The target is a bacterial Rieske (2Fe-2S) domain-containing protein.

Target sequence: MGHIEQENLVELIACDEVEEDFGAKVEREGAPPLAVFRLGDEFFVIDDTCTHGDASLSDGELFSNGEVSCPFHGGTFDVRSGAACKYPCVVPIKTYRTRIINNSVWIDLS

Starting nanobody: QVQLVESVGGLVQPGDSLRLSCAASGPDFRRLVMAWFRQVPGKEREFVSHITPRGRTKYADSVEGRFTISRDSAKRTVYLQMNTLAPEDTAAYYCAASRPVWRGGEVPFKNPSWGQGTLVTVSS

All structures and binding effects here are computed predictions that only experiments could confirm.

The CDR3 swap G105L is predicted to bind more tightly than the starting nanobody. Gly105 only grazes target Glu11 and Leu12, whereas leucine rests against target Glu11 and Ala14, and binder Gly104 gains a backbone hydrogen bond to Leu12. The added side chain probably helps settle the loop on this strand. The mutant becomes the current lead.

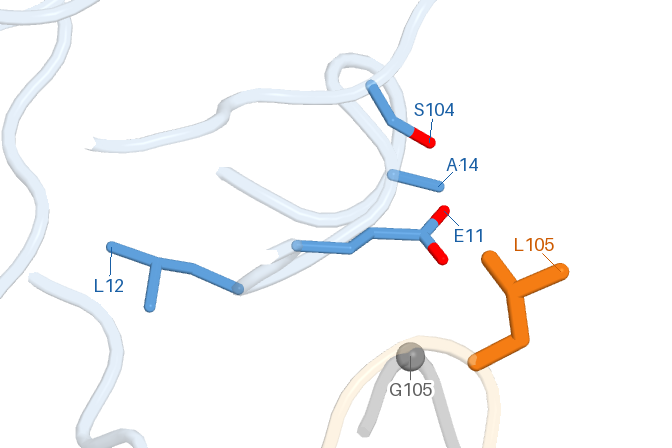
G105L beside target Glu11, Leu12 and Ala14, with the old residue in gray, the new one in orange and the target's residues in blue. In every panel, a dashed line is a polar contact in that particular model; the text goes by what most predictions agree on, which may be fewer bonds.

W102Y/P108R, both in CDR3, is predicted to bind more tightly than the current lead and replaces it. Tyr102 keeps tryptophan's packing against target Ile13 and Glu17 and its backbone pairing with Lys25 and Glu27, but touches Ala24 instead of Val26. Arg108, like proline, only brushes target Glu27. Binder Arg103 loses its salt bridge to Glu27, and Leu105 its packing on Ala14. Neither swap can be credited alone.

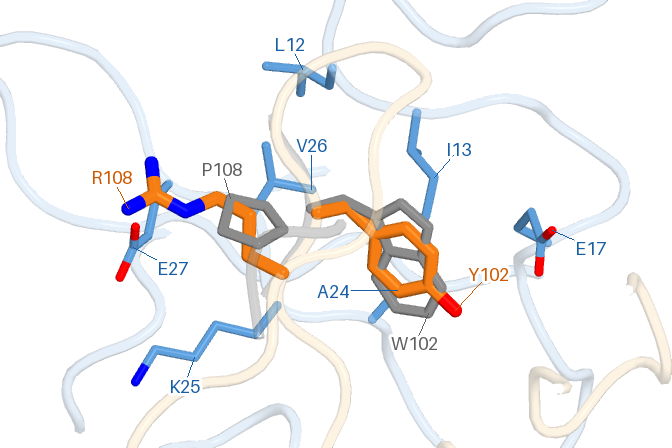
W102Y/P108R with target Ile13, Glu17 and Ala24 through Glu27.

With R31Q in CDR1, the nanobody is predicted to bind more weakly. Glutamine still lies against target Phe22 but loses arginine's hydrogen bonds to the backbone of target Asp59 and Gly60, probably because it is too short to reach them.

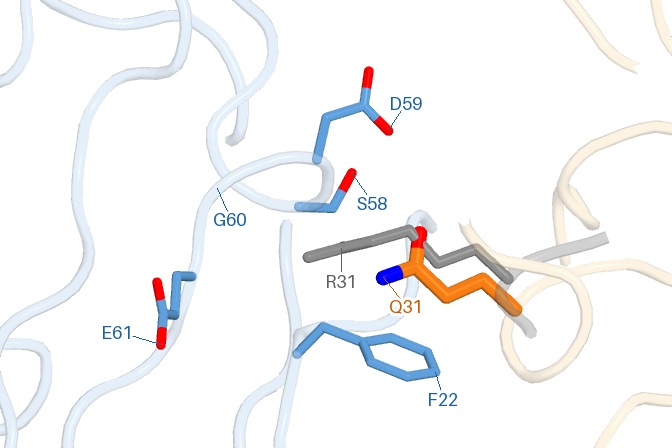
R31Q near target Phe22, Asp59 and Gly60.

The CDR2 mutant T52I is predicted to bind more weakly. Threonine hydrogen-bonds to target Glu17, while isoleucine, lacking a hydroxyl, can only lean on it, likely a poor trade beside a carboxylate. Also lost are binder Arg56's salt bridge to target Asp16, Tyr102's packing on Glu17 and Gly104's backbone bond to Leu12.

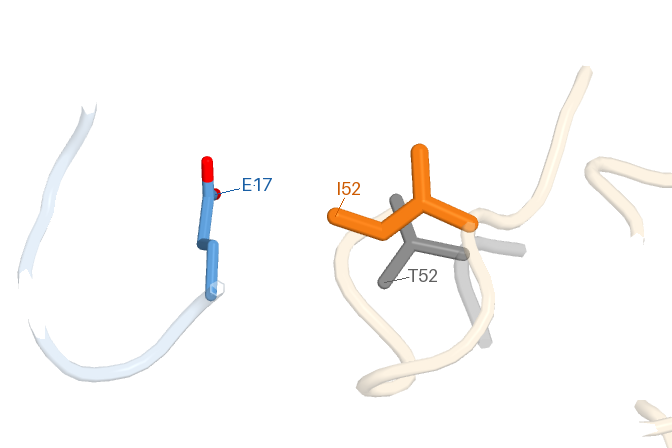
T52I next to target Glu17.

Y102R/L105D, in CDR3, is predicted to bind far more weakly. No reliable bound arrangement emerges, so the new contacts are unknown. Removing the ring that sits against target Ile13, Glu17 and Ala24 could be responsible, as could placing an acid near target Glu11.

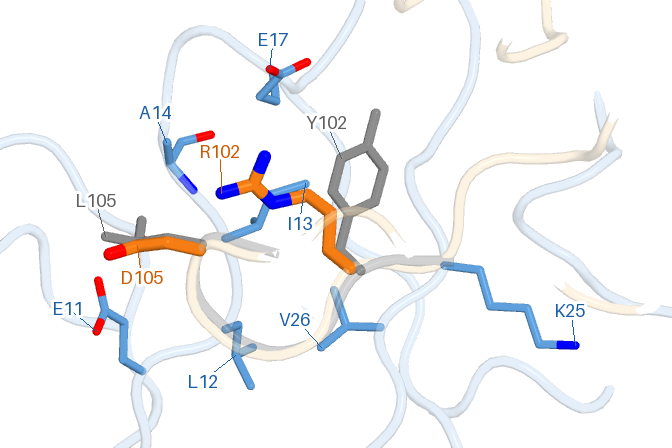
Y102R/L105D laid onto the current lead's pose, with target Glu11, Ile13, Ala14 and Glu17.

V33L, in CDR1, is predicted to bind more tightly and is carried forward in the current lead. Neither valine nor leucine makes lasting contact with the target, but binder Tyr102 gains a hydrogen bond to target Glu17. The larger side chain may act indirectly on the binding loops; its own contacts do not explain the gain.

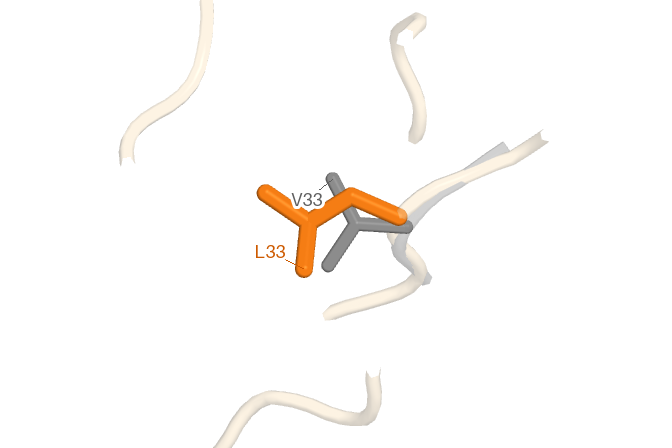
V33L, with no target residue close enough to draw.

The CDR1 swap R31S gives a mutant predicted to bind far more weakly. Serine loses both the packing on target Phe22 and the backbone bonds to Asp59 and Gly60, and a new bond from binder Arg99 to the backbone of target Ser58 does not compensate. Glutamine kept the Phe22 contact, which may explain its smaller penalty.

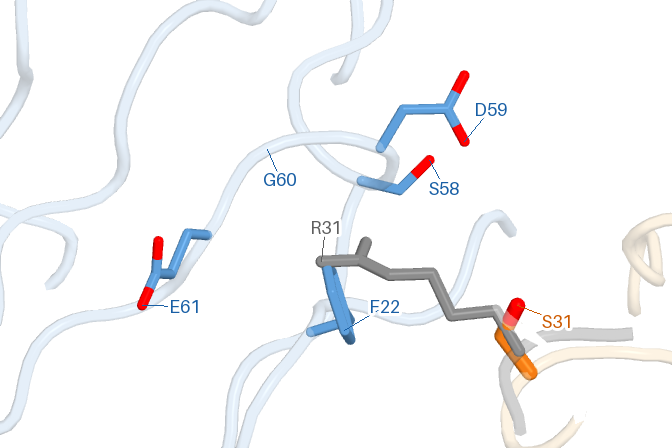
R31S with target Phe22 and Ser58 through Glu61.

R30N, also in CDR1, is predicted to bind more weakly. Arg30 forms a salt bridge with target Asp21 and lies against Phe22. The shorter, neutral asparagine has no salt bridge and only skims the ring, and binder Arg31 loses its bond to target Gly60.

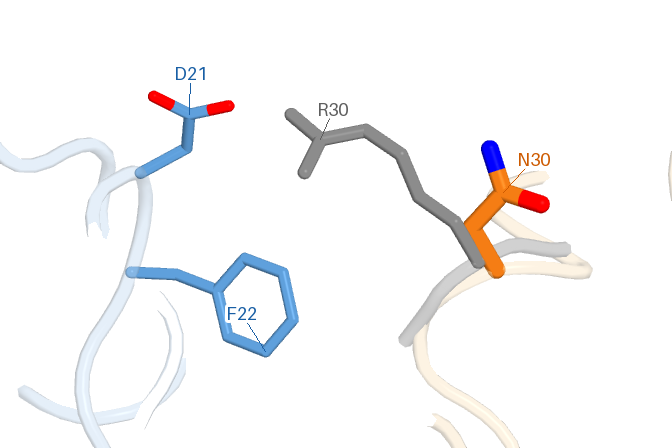
R30N beside target Asp21 and Phe22.

R30D is predicted to bind more weakly than the current lead. Aspartate gives up both of arginine's contacts and just grazes target Glu19, while binder Arg31 again lets go of Gly60. A negative charge seems ill suited to this acidic target loop.

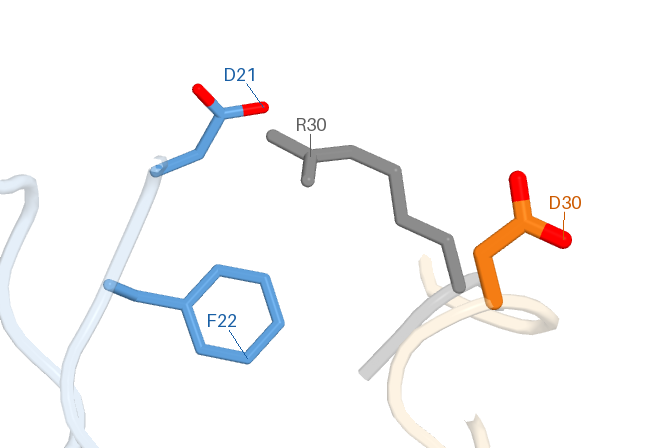
R30D beside target Asp21 and Phe22.

In CDR3, G104E is predicted to bind more weakly. Glycine's backbone bond to target Leu12 disappears, and the new carboxylate sits near target Glu29, where repulsion is likely. Binder Lys110 takes over a salt bridge to target Glu27 that Arg108 makes in the current lead. Binder Leu105 gains packing on Glu11, but Arg31 loses its Gly60 bond.

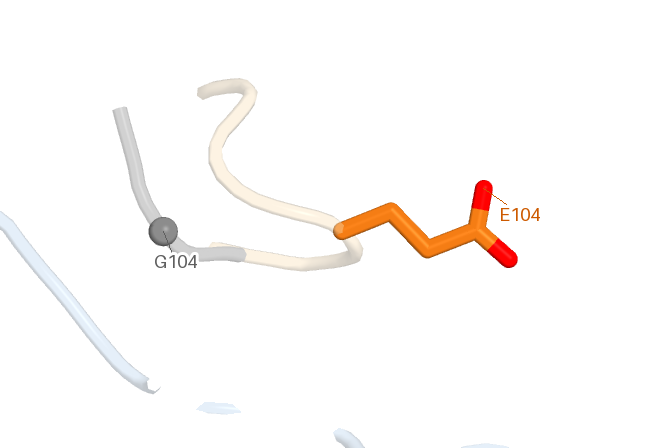
G104E with the old binder laid onto the new pose and no target residue near enough to draw.

The CDR1 mutant R30F is predicted to bind more weakly. An aromatic ring might stack on target Phe22, but this one hardly reaches either Phe22 or Glu19. The salt bridge to target Asp21 and binder Arg31's bond to Gly60 are lost, apparently outweighing new packing of binder Arg108 on Glu27.

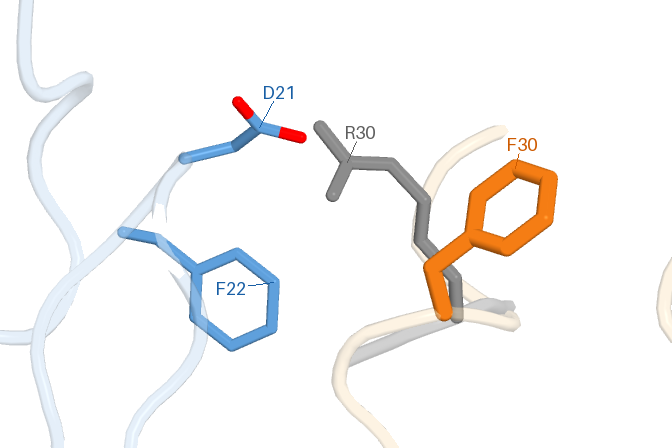
R30F with target Asp21 and Phe22.

P100D/V101L, a pair of adjacent CDR3 swaps, is predicted to bind more weakly. Asp100 forms no salt bridge with target Lys25, only brushing it as proline does, while Leu101 adds Lys25 to valine's packing on target Glu27. Binder Arg31 trades its Gly60 bond for packing and a salt bridge with target Asp59, Arg99 bonds to the backbone of target Gly23, and Lys110 no longer sits near Lys25's like charge. Binder Tyr102, however, loses its hydrogen bond to Glu17. These mixed changes point to no single cause.

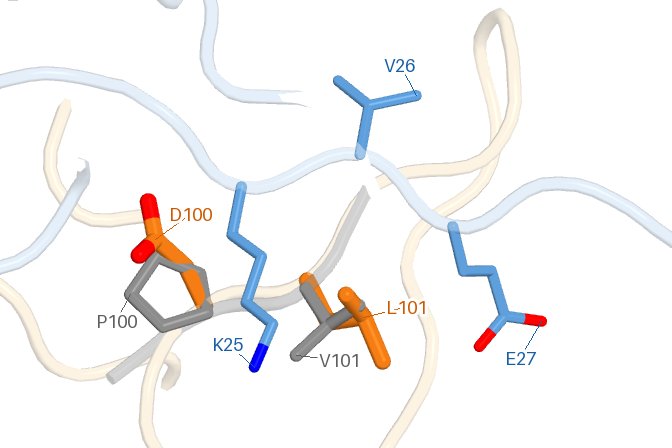
P100D/V101L along target Lys25, Val26 and Glu27.

With Y102E in CDR3, the nanobody is predicted to bind far more weakly and cannot be placed reliably on the target. Tyrosine covers target Ile13 and Ala24 and hydrogen-bonds to Glu17. Glutamate removes the ring and would bring a negative charge toward Glu17, and both changes plausibly hurt.

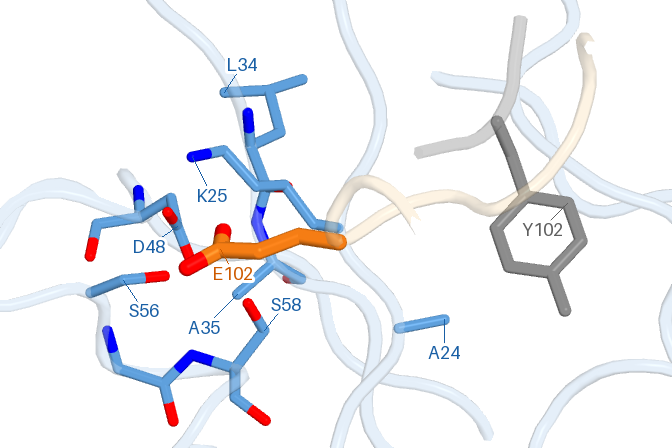
Y102E laid onto the current lead's pose, with target residues including Ala24, Lys25 and Leu34.

The CDR3 swap G104Y is predicted to bind more weakly. Tyrosine hydrogen-bonds to target Glu29 and binder Leu105 gains packing on Glu11, but the backbone bond to target Leu12 goes, along with binder Arg31's bond to Gly60 and Arg108's bridge to Glu27. Both replacements of Gly104 break the Leu12 pairing, suggesting that it needs glycine's small size or flexibility.

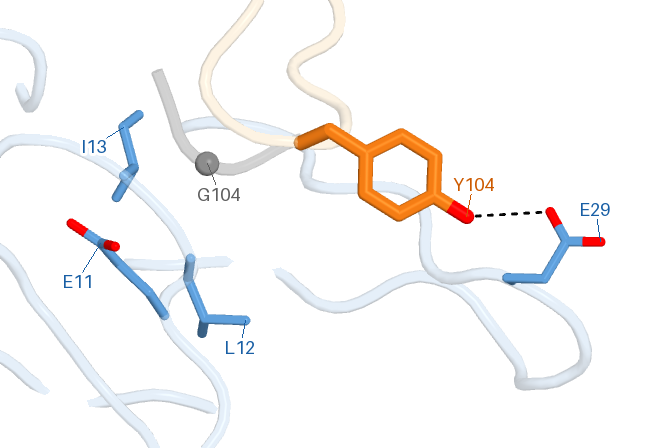
G104Y among target Glu11, Leu12, Ile13 and Glu29.

R54Y/Y102L, spanning CDR2 and CDR3, is predicted to bind far more weakly, with no dependable model of the complex. In the current lead, Arg54 forms a salt bridge with target Glu19 and bonds to the backbone of Asp16. The mutant removes that charge together with the ring at binder position 102, so the loss cannot be assigned to either swap.

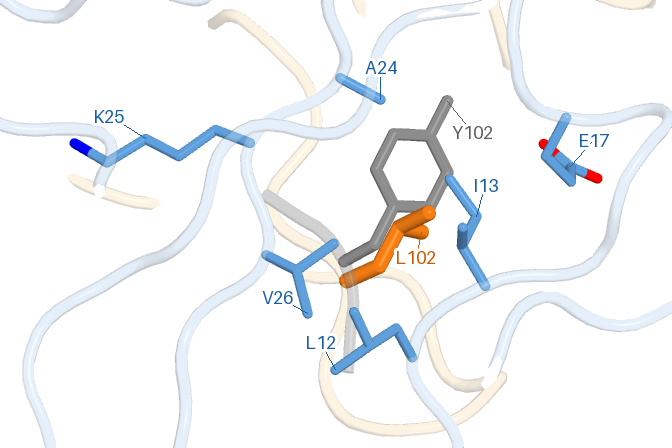
The Y102L swap of R54Y/Y102L, with target Ile13, Glu17 and Ala24.

R30I/V101L, in CDR1 and CDR3, is predicted to bind about as tightly as the current lead, which stays. Ile30 loses the salt bridge to target Asp21 but, unlike the other replacements there, remains packed against Phe22. Leu101 again reaches target Lys25, and binder Tyr102 and Leu105 gain packing on Val26 and Glu11, respectively. This packing may offset the missing charge pair.

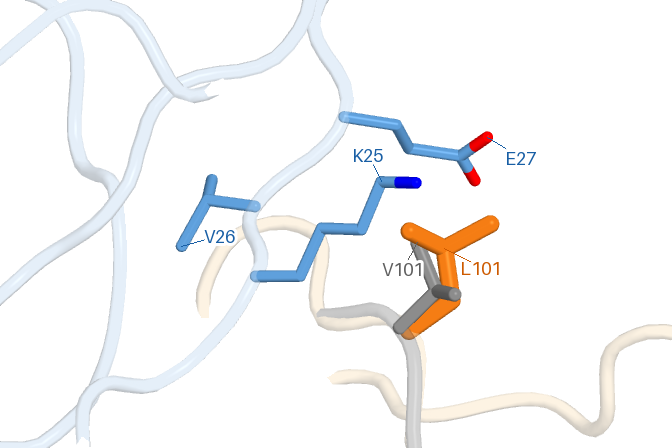
The V101L swap of R30I/V101L, with target Lys25, Val26 and Glu27.

R54F, in CDR2, is predicted to bind far more weakly. Phenylalanine lies against target Asp16, Glu17 and Glu19 but offers neither arginine's salt bridge nor its bond to the Asp16 backbone. Binder Arg30 picks up a bridge to Glu19, while Arg31 loses Gly60. Packing alone seems insufficient on this acidic patch.

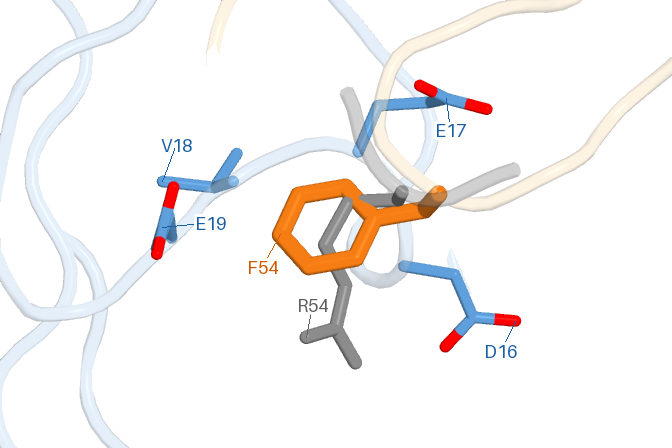
R54F against target Asp16 through Glu19.

The CDR3 swap R99N leaves predicted binding essentially unchanged and is not kept. Arginine's salt bridge to target Asp59 becomes a hydrogen bond from asparagine, suggesting that a neutral polar partner is enough here.

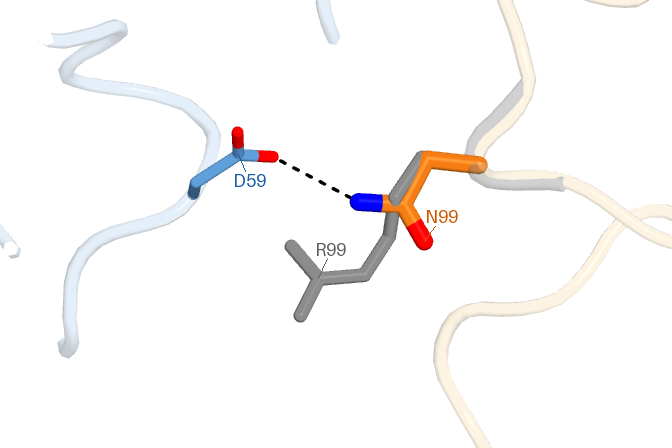
R99N next to target Asp59.

V101I, in CDR3, is predicted to bind about as tightly as the current lead and is not adopted. Isoleucine rests on target Glu27 just as valine does, so its extra carbon finds no new partner. Binder Arg108 gains packing on Glu27, and Arg31 loses its bond to target Gly60.

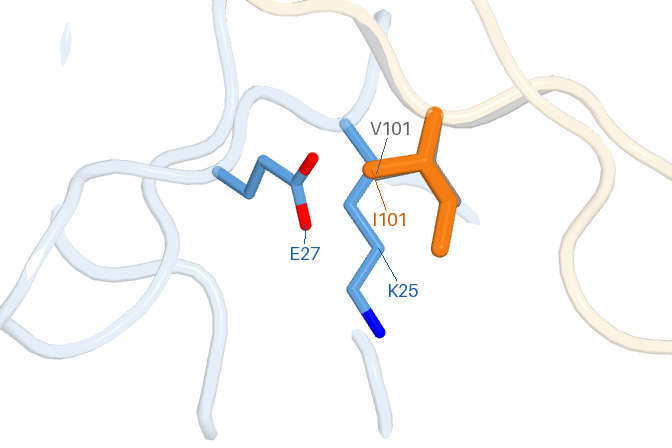
V101I with target Lys25 and Glu27.

The best design overall is V33L/W102Y/G105L/P108R. It is predicted to bind far more tightly than the starting nanobody, and its interface is modelled with confidence.

Final sequence: QVQLVESVGGLVQPGDSLRLSCAASGPDFRRLLMAWFRQVPGKEREFVSHITPRGRTKYADSVEGRFTISRDSAKRTVYLQMNTLAPEDTAAYYCAASRPVYRGLEVRFKNPSWGQGTLVTVSS

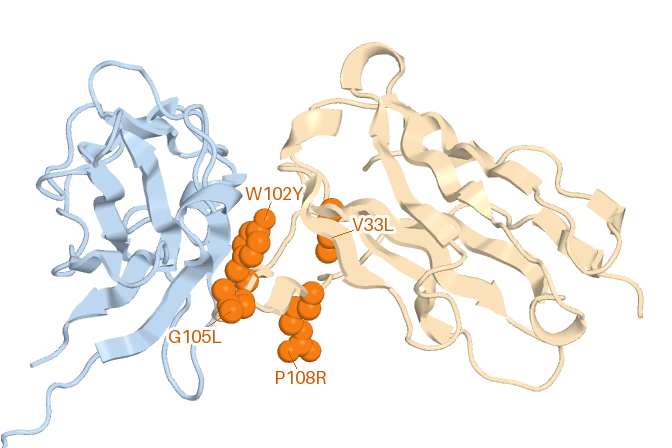
The whole final complex, with the target in pale blue, the binder in pale orange and the side chains changed from the start as orange spheres.

The predictions favor a binder that meets this acidic surface with positive charges and hydrogen-bond donors. In CDR2, Arg54, Arg56 and the hydroxyl of Thr52 engage the target patch of Asp16, Glu17 and Glu19. In CDR1, Arg31 reaches from target Phe22 to the backbone of Asp59 and Gly60. Binder Arg30 pairs with Asp21, although isoleucine is tolerated there alongside V101L.

In CDR3, they favor an aromatic residue at 102, with its backbone paired to target Lys25 and Glu27, glycine at 104 for the bond to target Leu12, and leucine at 105. Binder Arg103 and Arg108 both bridge to Glu27 in the final model, while Leu33 in CDR1 appears to help indirectly. Binder position 99 accepts asparagine and 101 accepts isoleucine. The changes to avoid are acids facing the target's carboxylates, nonpolar replacements at binder positions 52 and 54, shorter side chains at 31, bulk at 104 and loss of the ring at 102.